Researcher: The target is carbonic anhydrase from Candidatus Kaiserbacteria: MSSHGTFCTVFDCMDGRTNDLVNAWCRTNFGVDHPDTITIAGCDGILISDAGERERAFKLARISAHHHGSKQAVVIGHSECAGHMVPNEQHKIDIEQATKLVAAPGIFEHVVGLFVDVRTGEIVEVCRI

The starting design, our first reference, is a 63-residue minibinder: MMSEEEFRREVQRMNAELQREQQEMQEYYYEQGNWDAFVEYGYERIDEMDERIDRLKLRLERE

Modelled complex:
Amino acid sequence: MSSHGTFCTVFDCMDGRTNDLVNAWCRTNFGVDHPDTITIAGCDGILISDAGERERAFKLARISAHHHGSKQAVVIGHSECAGHMVPNEQHKIDIEQATKLVAAPGIFEHVVGLFVDVRTGEIVEVCRI
Amino acid sequence: MMSEEEFRREVQRMNAELQREQQEMQEYYYEQGNWDAFVEYGYERIDEMDERIDRLKLRLERE
């Protein structure tokens, strides 16, 4: 019963080519009004490799869940990521691992991992927990 | 003829190869003071690796 509509939580890169695509995906697939974005440069890689950055992101995620009622989250990796320069299939492997890490604390009811191809605008669902 | 688990391990091994190449070239571009060139070189190598991985994926028995 939020006077400001419904929310989800988004773990995304700061690369501006992804944000609109991901927000539209969340509105369509989660049926939420307002995705809360947590920005992490090199998101899929950093969520795996940097425990400090991961814990900072979880603090923000708990605010989104507790104060906005977010029950769903997405975890983003994308092509041409300067902060995580790996092939597309490695991004998908990393996204799956990062999604498991995000799901593990039990903050959200569902967590979805997405790969965004910034050249085509295509979004590929990698996993869903 | 290749399982999903074998494909994932091969992708990770190929990525490790790529990451070692990037680390070796990082010093070269750093000495030139040209981060943009290093990133451009990196994207070119990633594209080449993606093509190799796409060909490998054809050996994965799934739709």
């Amino acid at each position: 019963m939020s006077s400001h509509g419904t929310f989800c939580t988004v773990f995304d890169c700061m690369d501006g080519r992804t944000n609109d695509l991901v927000n539209a995906w969340c509105r369509t697939n989660f049926g939420v009004d307002h995705p809360d974005t947590i920005t992490i440069a090199g998101c899929d890689g950093i969520l795996i490799s940097d425990a400090g950055e991961r814990e900072r992101a979880f603090k923000l995620a708990r605010i989104s869940a507790h104060h906005h009622g977010s029950k769903q989250a997405v975890v983003i990796g994308h092509s041409e990521c300067a902060g995580h320069m790996v092939p597309n299939e490695q991004h998908k492997i990393d996204i799956e691992q990062a999604t498991k890490l995000v799901a593990a604390p039990g903050i959200f009811e569902h967590v979805v991992g997405l790969f965004v191809d910034v050249r085509t605008g295509e979004i590929v669902e990698v996993c869903r927990i | 003829m290749m399982s999903e688990e074998e494909f994932r391990r091969e992708v990770q091994r190929m990525n490790a190869e790529l990451q070692r190449e990037q680390q070796e070239m990082q010093e070269y571009y750093y000495e030139q003071g040209n981060w943009d060139a290093f990133v451009e070189y990196g994207y070119e190598r990633i594209d080449e690796m993606d093509e190799r991985i796409d060909r490998l994926k054809l050996r994965l028995e799934r739709e």

Where do they meet?

Modeller: Two binder helices cover a target loop, from Glu80 to Pro87, and the following helix, from Asn88 to Glu96. The site offers nonpolar side chains, notably Met85, Pro87 and Ile93, and exposed backbone for hydrogen bonds. All structures and binding effects here come from computation, not measurement.

Researcher: Binder Leu18, Met49 and Asp50 rest against target Pro87. Asp50 also hydrogen-bonds to the target backbone at Asn88, as Tyr43 does at Glu80 and Ala82. Would Leu18→Val/Tyr43→Asn/Met49→Ile/Asp50→Ile be a gain or a loss?

Modeller: A large predicted loss. No reliable bound arrangement emerges, perhaps because two backbone anchors and the packing around Pro87 are disturbed together.

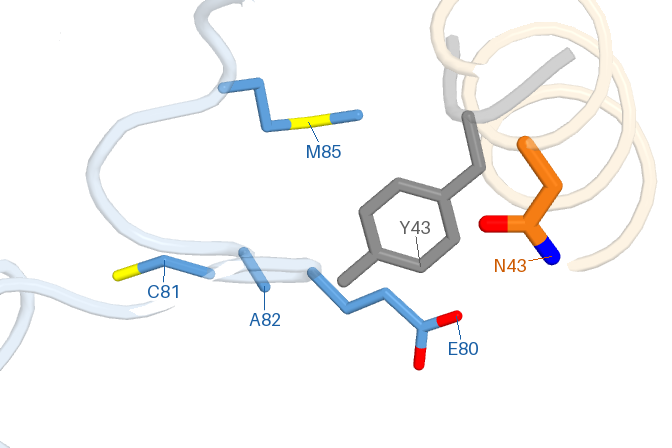
Tyr43→Asn overlaid on the reference pose, with the old side chain gray, the new one orange and target Glu80, Cys81, Ala82 and Met85 blue. These views use one predicted model apiece and draw its polar contacts as dashes; a bond that most other predictions lack is treated as absent in the text.

Researcher: Tell me plainly whether Tyr43→Arg/Asp50→Val, replacing just those two anchors, helps or harms binding.

Modeller: It harms predicted binding severely, leaving the binder's placement uncertain. Valine has no side-chain hydrogen bond to offer and arginine lacks the aromatic ring, so either could be responsible.

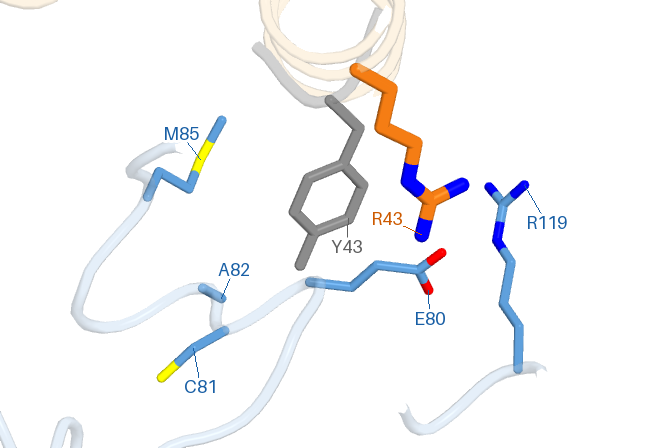
Tyr43→Arg with target Glu80, Cys81, Ala82, Met85 and Arg119.

Researcher: Binder Val11 sits against target Glu89, Gln90 and Ile93, and Lys57 forms a salt bridge with that glutamate. Gln19 hydrogen-bonds to the backbone of target Met85, which Gly42 grazes. With Val11→Lys/Gln19→Phe/Gly42→Lys/Lys57→Val, should we expect improvement?

Modeller: No, expect a steep decline. There is no trustworthy complex to inspect, but putting a charge in a packed position while removing two polar links is plausibly costly.

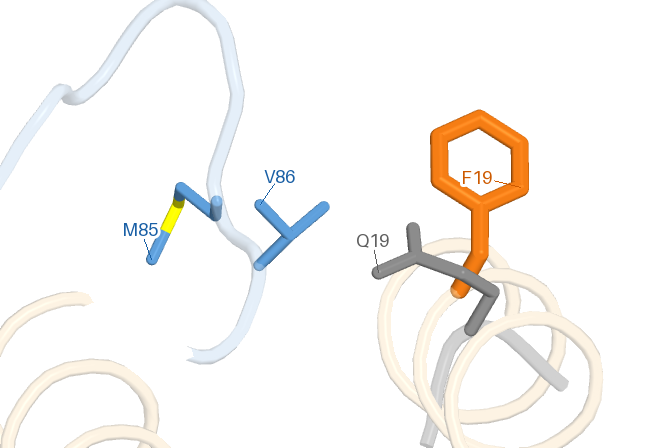
Gln19→Phe overlaid on the reference pose, beside target Met85 and Val86.

Researcher: Binder Arg8 lies on target Ile93, Ile46 covers target Met85 and Val86, and Val39 brushes Met85. Could Arg8→Leu/Gln19→Met/Val39→Ala/Ile46→Arg, which also replaces the backbone-bonding glutamine, boost affinity?

Modeller: No, predicted binding falls sharply, and the binder has no dependable placement. Methionine cannot reproduce the amide's hydrogen bonding, and arginine probably suits that nonpolar patch poorly.

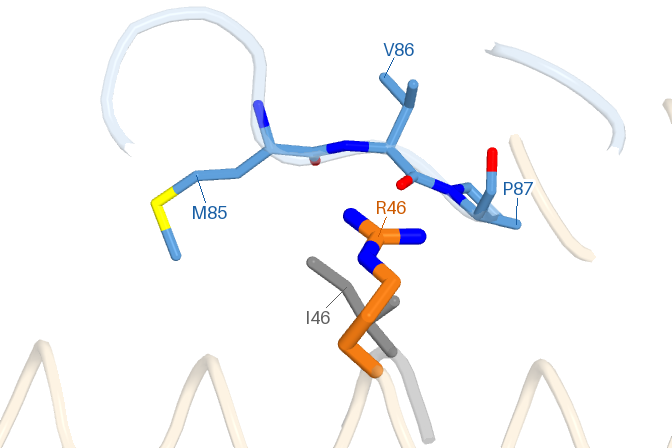
Ile46→Arg with target Met85, Val86 and Pro87.

Researcher: Binder Arg9 and Asp36 make no lasting target contact. Does Arg9→Ala/Asp36→Glu improve or worsen binding?

Modeller: Neither; the prediction looks neutral. The replacements also stay clear of the target, which likely explains it. We keep the starting design.

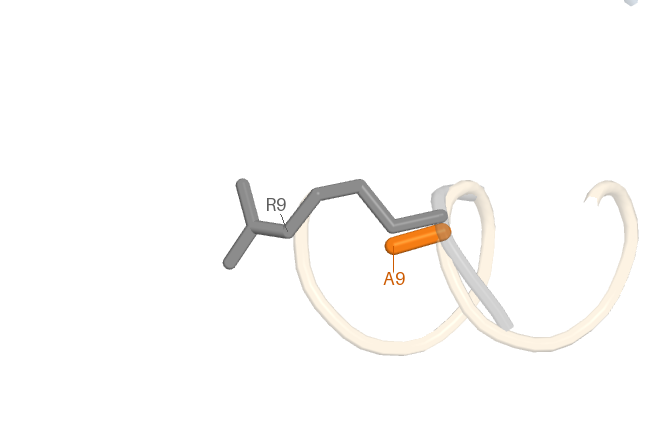
Arg9→Ala, with no target residue near enough to draw.

Researcher: Binder Gln22 also hydrogen-bonds to the backbone of target Met85. Explain what Leu18→Arg/Gln22→Asp/Gly42→Phe/Tyr43→Val does, given that all four old residues meet the target loop.

Modeller: It impairs modelled binding. Arg18 bonds to the Met85 backbone and Phe42 leans on that residue, while binder Trp35 and Ile46 pick up target Ala82 and Pro87, respectively. However, positions 19, 22 and 43 lose their backbone bonds, and Val43 only skims the target. The new contacts apparently cannot make up for the old.

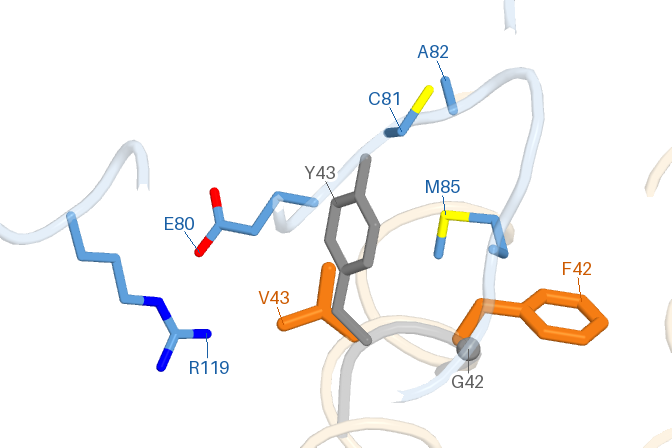
Tyr43→Val/Gly42→Phe with target Glu80, Cys81, Ala82, Met85 and Arg119.

Researcher: Binder Phe7 and Lys57 contact target Glu89, Asp47 pairs with target Arg119, and Gln22 has its backbone bond. Is Phe7→Leu/Gln22→Arg/Asp47→Glu/Lys57→Phe a gain or a loss?

Modeller: A predicted loss. Arg22 lies against target Met85 and Phe57 against Glu89, but Leu7 disengages and Glu47 hardly reaches Arg119. Binder Gln12 also loses target Ile93, and Tyr43 its bond to target Ala82. Giving up both salt bridges may contribute.

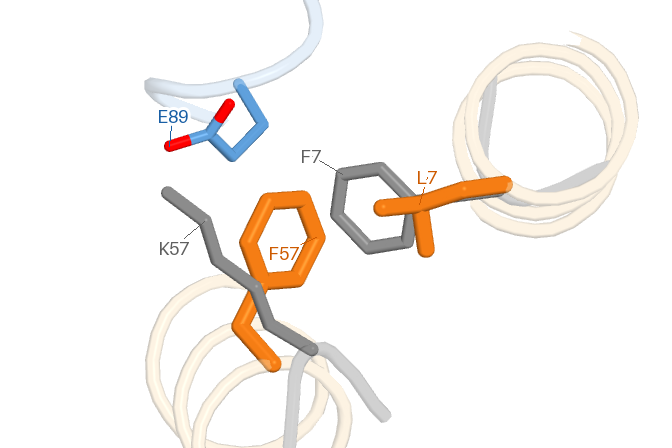
Lys57→Phe/Phe7→Leu with target Glu89.

Researcher: Binder Arg8 and Val11 share target Ile93, Val39 grazes target Met85, and Asp50 bonds to target Asn88. Does Arg8→Asp/Val11→Ile/Val39→Phe/Asp50→Ser help or harm?

Modeller: It does great harm in the prediction, with no convincing docked structure. Serine may be too short for the backbone bond, and Asp8 may repel target Glu96, but this step cannot separate the four substitutions.

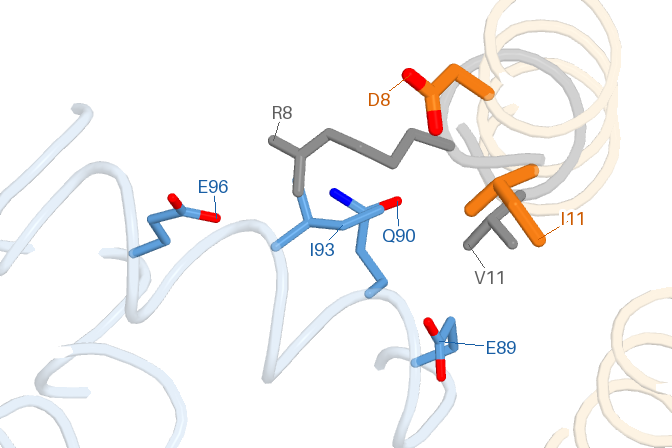
Val11→Ile/Arg8→Asp with target Glu89, Gln90, Ile93 and Glu96.

Researcher: If we introduce Tyr43→Phe/Asp50→Asn, where the old side chains bond to the target backbone at Glu80, Ala82 and Asn88, should the binder improve?

Modeller: Yes, improvement is expected, and this becomes the reference. Phe43 gives up the hydrogen bonds but fits against target Glu80, Cys81, Ala82 and Met85. Asn50 keeps the contacts with target Pro87 and Asn88, backbone bond included. I infer that the ring matters more than the hydroxyl at 43, and hydrogen bonding more than charge at 50, though neither substitution can be credited alone.

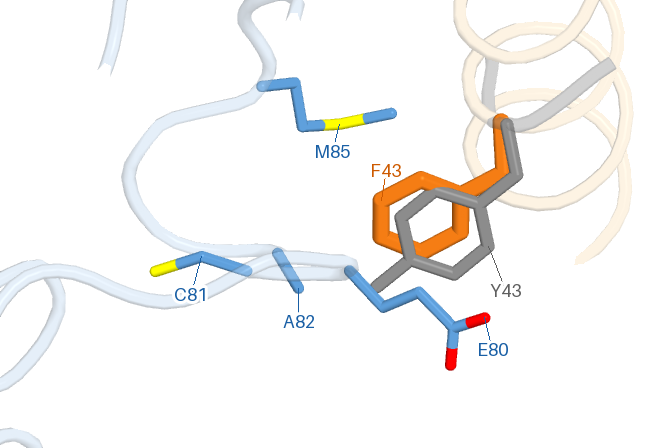
Tyr43→Phe with target Glu80, Cys81, Ala82 and Met85.

Researcher: Binder Glu17, in the first helix, and Asn34, in the connecting loop, have no regular target partner. Does Glu17→Ala/Asn34→Asp improve or worsen binding?

Modeller: Neither; computed binding stays about level, presumably because both positions remain outside the interface. The reference stands.

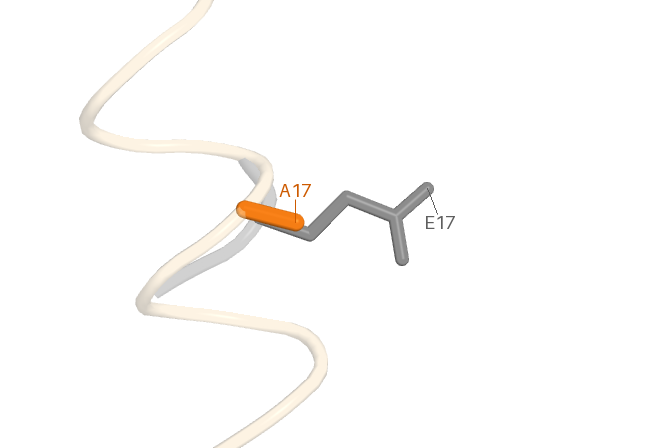
Glu17→Ala, with no target residue within drawing distance.

Researcher: Binder Phe7 and Lys57 meet target Glu89, while Gln19 and Phe43 hold the target loop. What does Phe7→Gln/Gln19→Ile/Phe43→His/Lys57→Glu do?

Modeller: It greatly impairs predicted binding, and the new contacts are too uncertain to read. Glu57 could turn attraction to Glu89 into repulsion, Ile19 cannot supply the side-chain hydrogen bond, and histidine is a smaller, more polar ring.

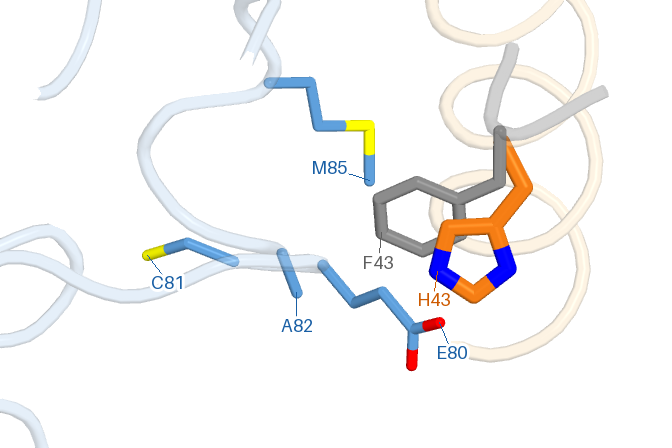
Phe43→His with target Glu80, Cys81, Ala82 and Met85.

Researcher: Binder Gly42 scarcely reaches target Met85, while Ile46 rests on Met85 and Val86. Would Gly42→His/Ile46→Leu be a gain or a loss?

Modeller: A modelled loss. Yet His42 lies against Met85 and bonds to its backbone, and Leu46 adds target Pro87. Binder Phe43 does lose target Cys81, hinting at a displaced ring, but the contacts do not clearly explain the result.

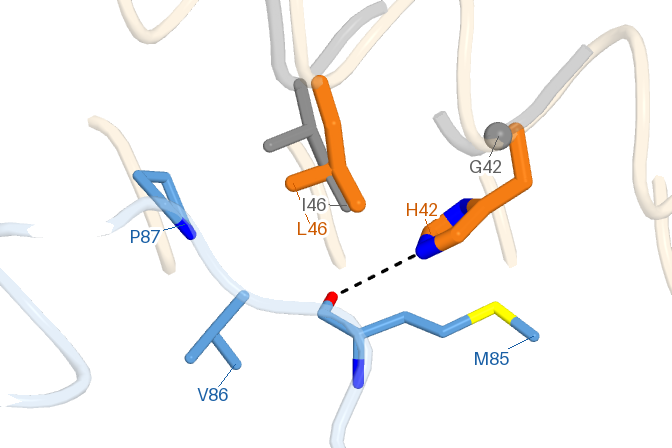
Ile46→Leu/Gly42→His with target Met85, Val86 and Pro87.

Researcher: In this reference, binder Arg8 touches target Ile93 and forms a salt bridge with target Glu96. Gln19 and Asn50 bond to the target backbone, and Gly42 sits by Met85. Does Arg8→Leu/Gln19→Leu/Gly42→Val/Asn50→Met help or harm?

Modeller: It harms expected binding badly, and no credible binding mode remains. These nonpolar side chains can make neither the salt bridge nor the two hydrogen bonds, a likely cause.

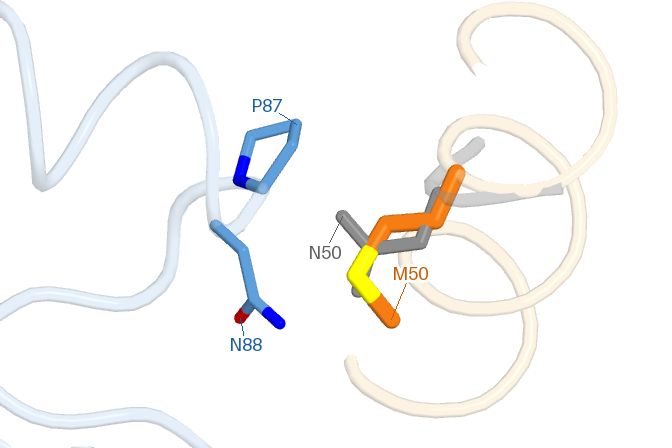
Asn50→Met with target Pro87 and Asn88.

Researcher: Binder Gln12 now only brushes target Gln90 and Ile93, as Gln22 and Val39 do target Met85. The terminal Glu63 has no stable contact. Could Gln12→Ile/Gln22→Leu/Val39→Phe/Glu63→Gln boost affinity?

Modeller: Yes, it boosts predicted binding and becomes the reference. Ile12 settles on target Ile93, and Phe39 on target Ala82 and Met85. Binder Phe38 also engages Met85, though Ile46 loses target Val86. Leu22 remains marginal and Gln63 uninvolved. Added hydrophobic packing probably explains the gain, and suggests that Phe39 alone does not account for the earlier decline that includes it.

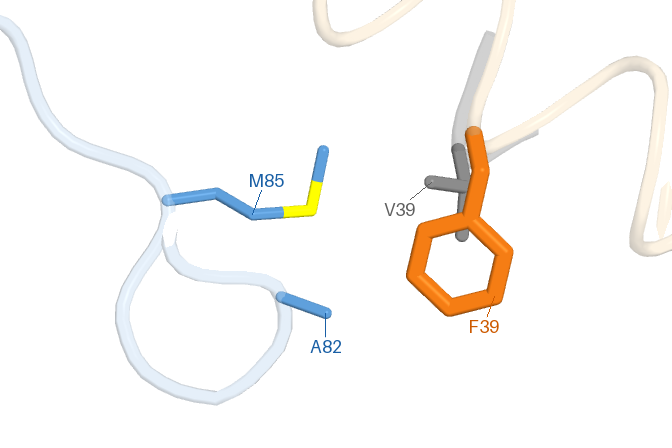
Val39→Phe with target Ala82 and Met85.

Researcher: Binder Phe7, Ile12 and Leu18 touch target Glu89, Ile93 and Pro87, respectively, and Phe39 covers target Ala82 and Met85. Does Phe7→Pro/Ile12→Ser/Leu18→Ser/Phe39→Gln improve or worsen binding?

Modeller: It worsens computed binding considerably. Pro7 and Ser18 lose their hold, while Ser12 and Gln39 make only glancing contact. Binder Ile46 gains target Val86 and Pro87, and Lys57 no longer sits near the like charge of target Lys92, but the lost packing seems to dominate. Proline may also distort the first helix.

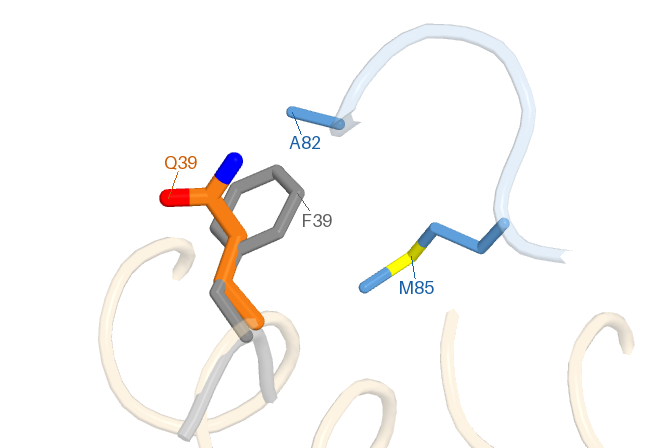
Phe39→Gln with target Ala82 and Met85.

Researcher: Binder Phe38 contacts target Met85, and Phe43 spans target Glu80, Cys81, Ala82 and Met85. Should we expect Phe38→Leu/Phe43→Leu to improve things?

Modeller: No, expect a decline. Leu38 makes no consistent contact, and Leu43 keeps only Glu80. Binder Ile46 regains target Val86, but the loop appears to need the breadth of aromatic rings as well as their hydrophobicity.

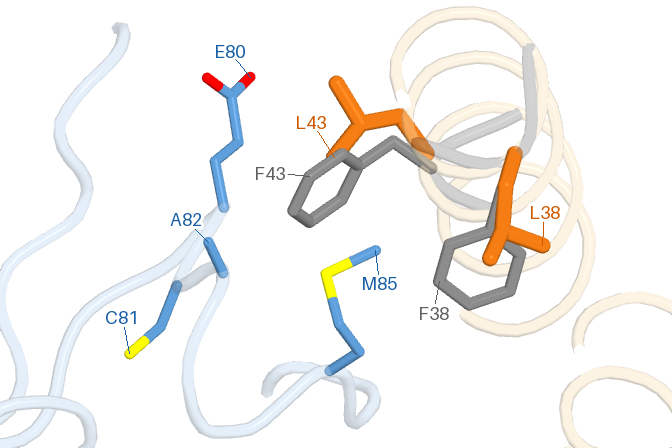
Phe43→Leu/Phe38→Leu with target Glu80, Cys81, Ala82 and Met85.

Researcher: Binder Arg8 and Ile12 both lie on target Ile93, with Arg8 also paired to target Glu96. Explain what Arg8→His/Ile12→Ser does.

Modeller: It weakens predicted binding. His8 keeps Ile93 but lacks the salt bridge, and Ser12 only skims target Gln90 and Ile93. Binder Lys57 also loses its packing against target Glu89. The shorter side chains probably loosen the grip on the target helix.

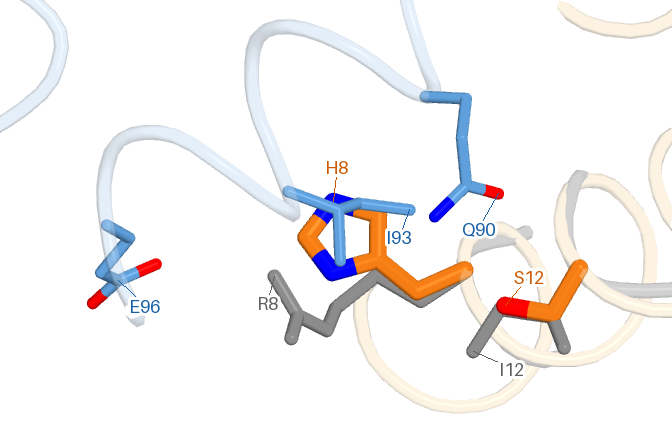
Arg8→His/Ile12→Ser with target Gln90, Ile93 and Glu96.

Researcher: Which design comes out best overall?

Modeller: The predicted best carries Gln12→Ile/Gln22→Leu/Val39→Phe/Tyr43→Phe/Asp50→Asn/Glu63→Gln: MMSEEEFRREVIRMNAELQRELQEMQEYYYEQGNWDAFFEYGFERIDEMNERIDRLKLRLERQ

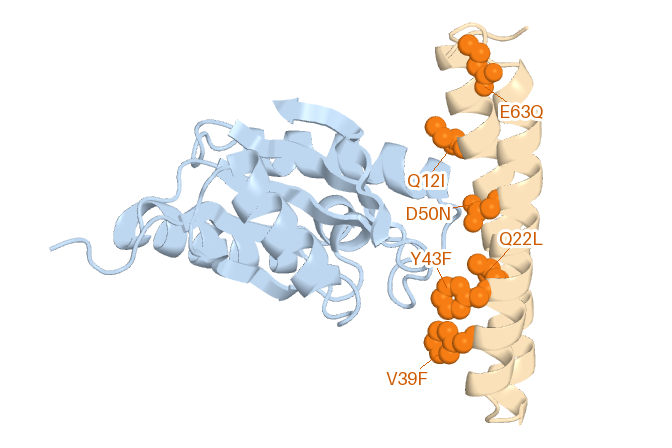
The final complex, target pale blue and binder pale orange, with side chains that differ from the start as orange spheres.

Researcher: What does this target want from a binder?

Modeller: The predictions favor phenylalanines at binder positions 38, 39 and 43 around target Met85 and its loop. The best design also places nonpolar Leu18, Met49 and Ile53 on target Pro87, Ile46 on Met85, and Val11 and Ile12 on target Ile93, with Asn15 where the target's loop meets its helix.

Within that packing, they favor the binder amides Gln19 and Asn50, bonded to the target backbone at Met85 and Asn88. Along the target helix, they favor positive Arg8 and Lys57 opposite target Glu96 and Glu89, with binder Phe7 alongside.

They disfavor nonpolar replacements for those amides, smaller side chains in the aromatic cluster, charges at 11 or 46, acids at 8 or 57, and the larger residues tried in place of Gly42. Substitutions confined to positions outside the interface make little difference. Since every step changes several residues, each single-position preference remains an inference.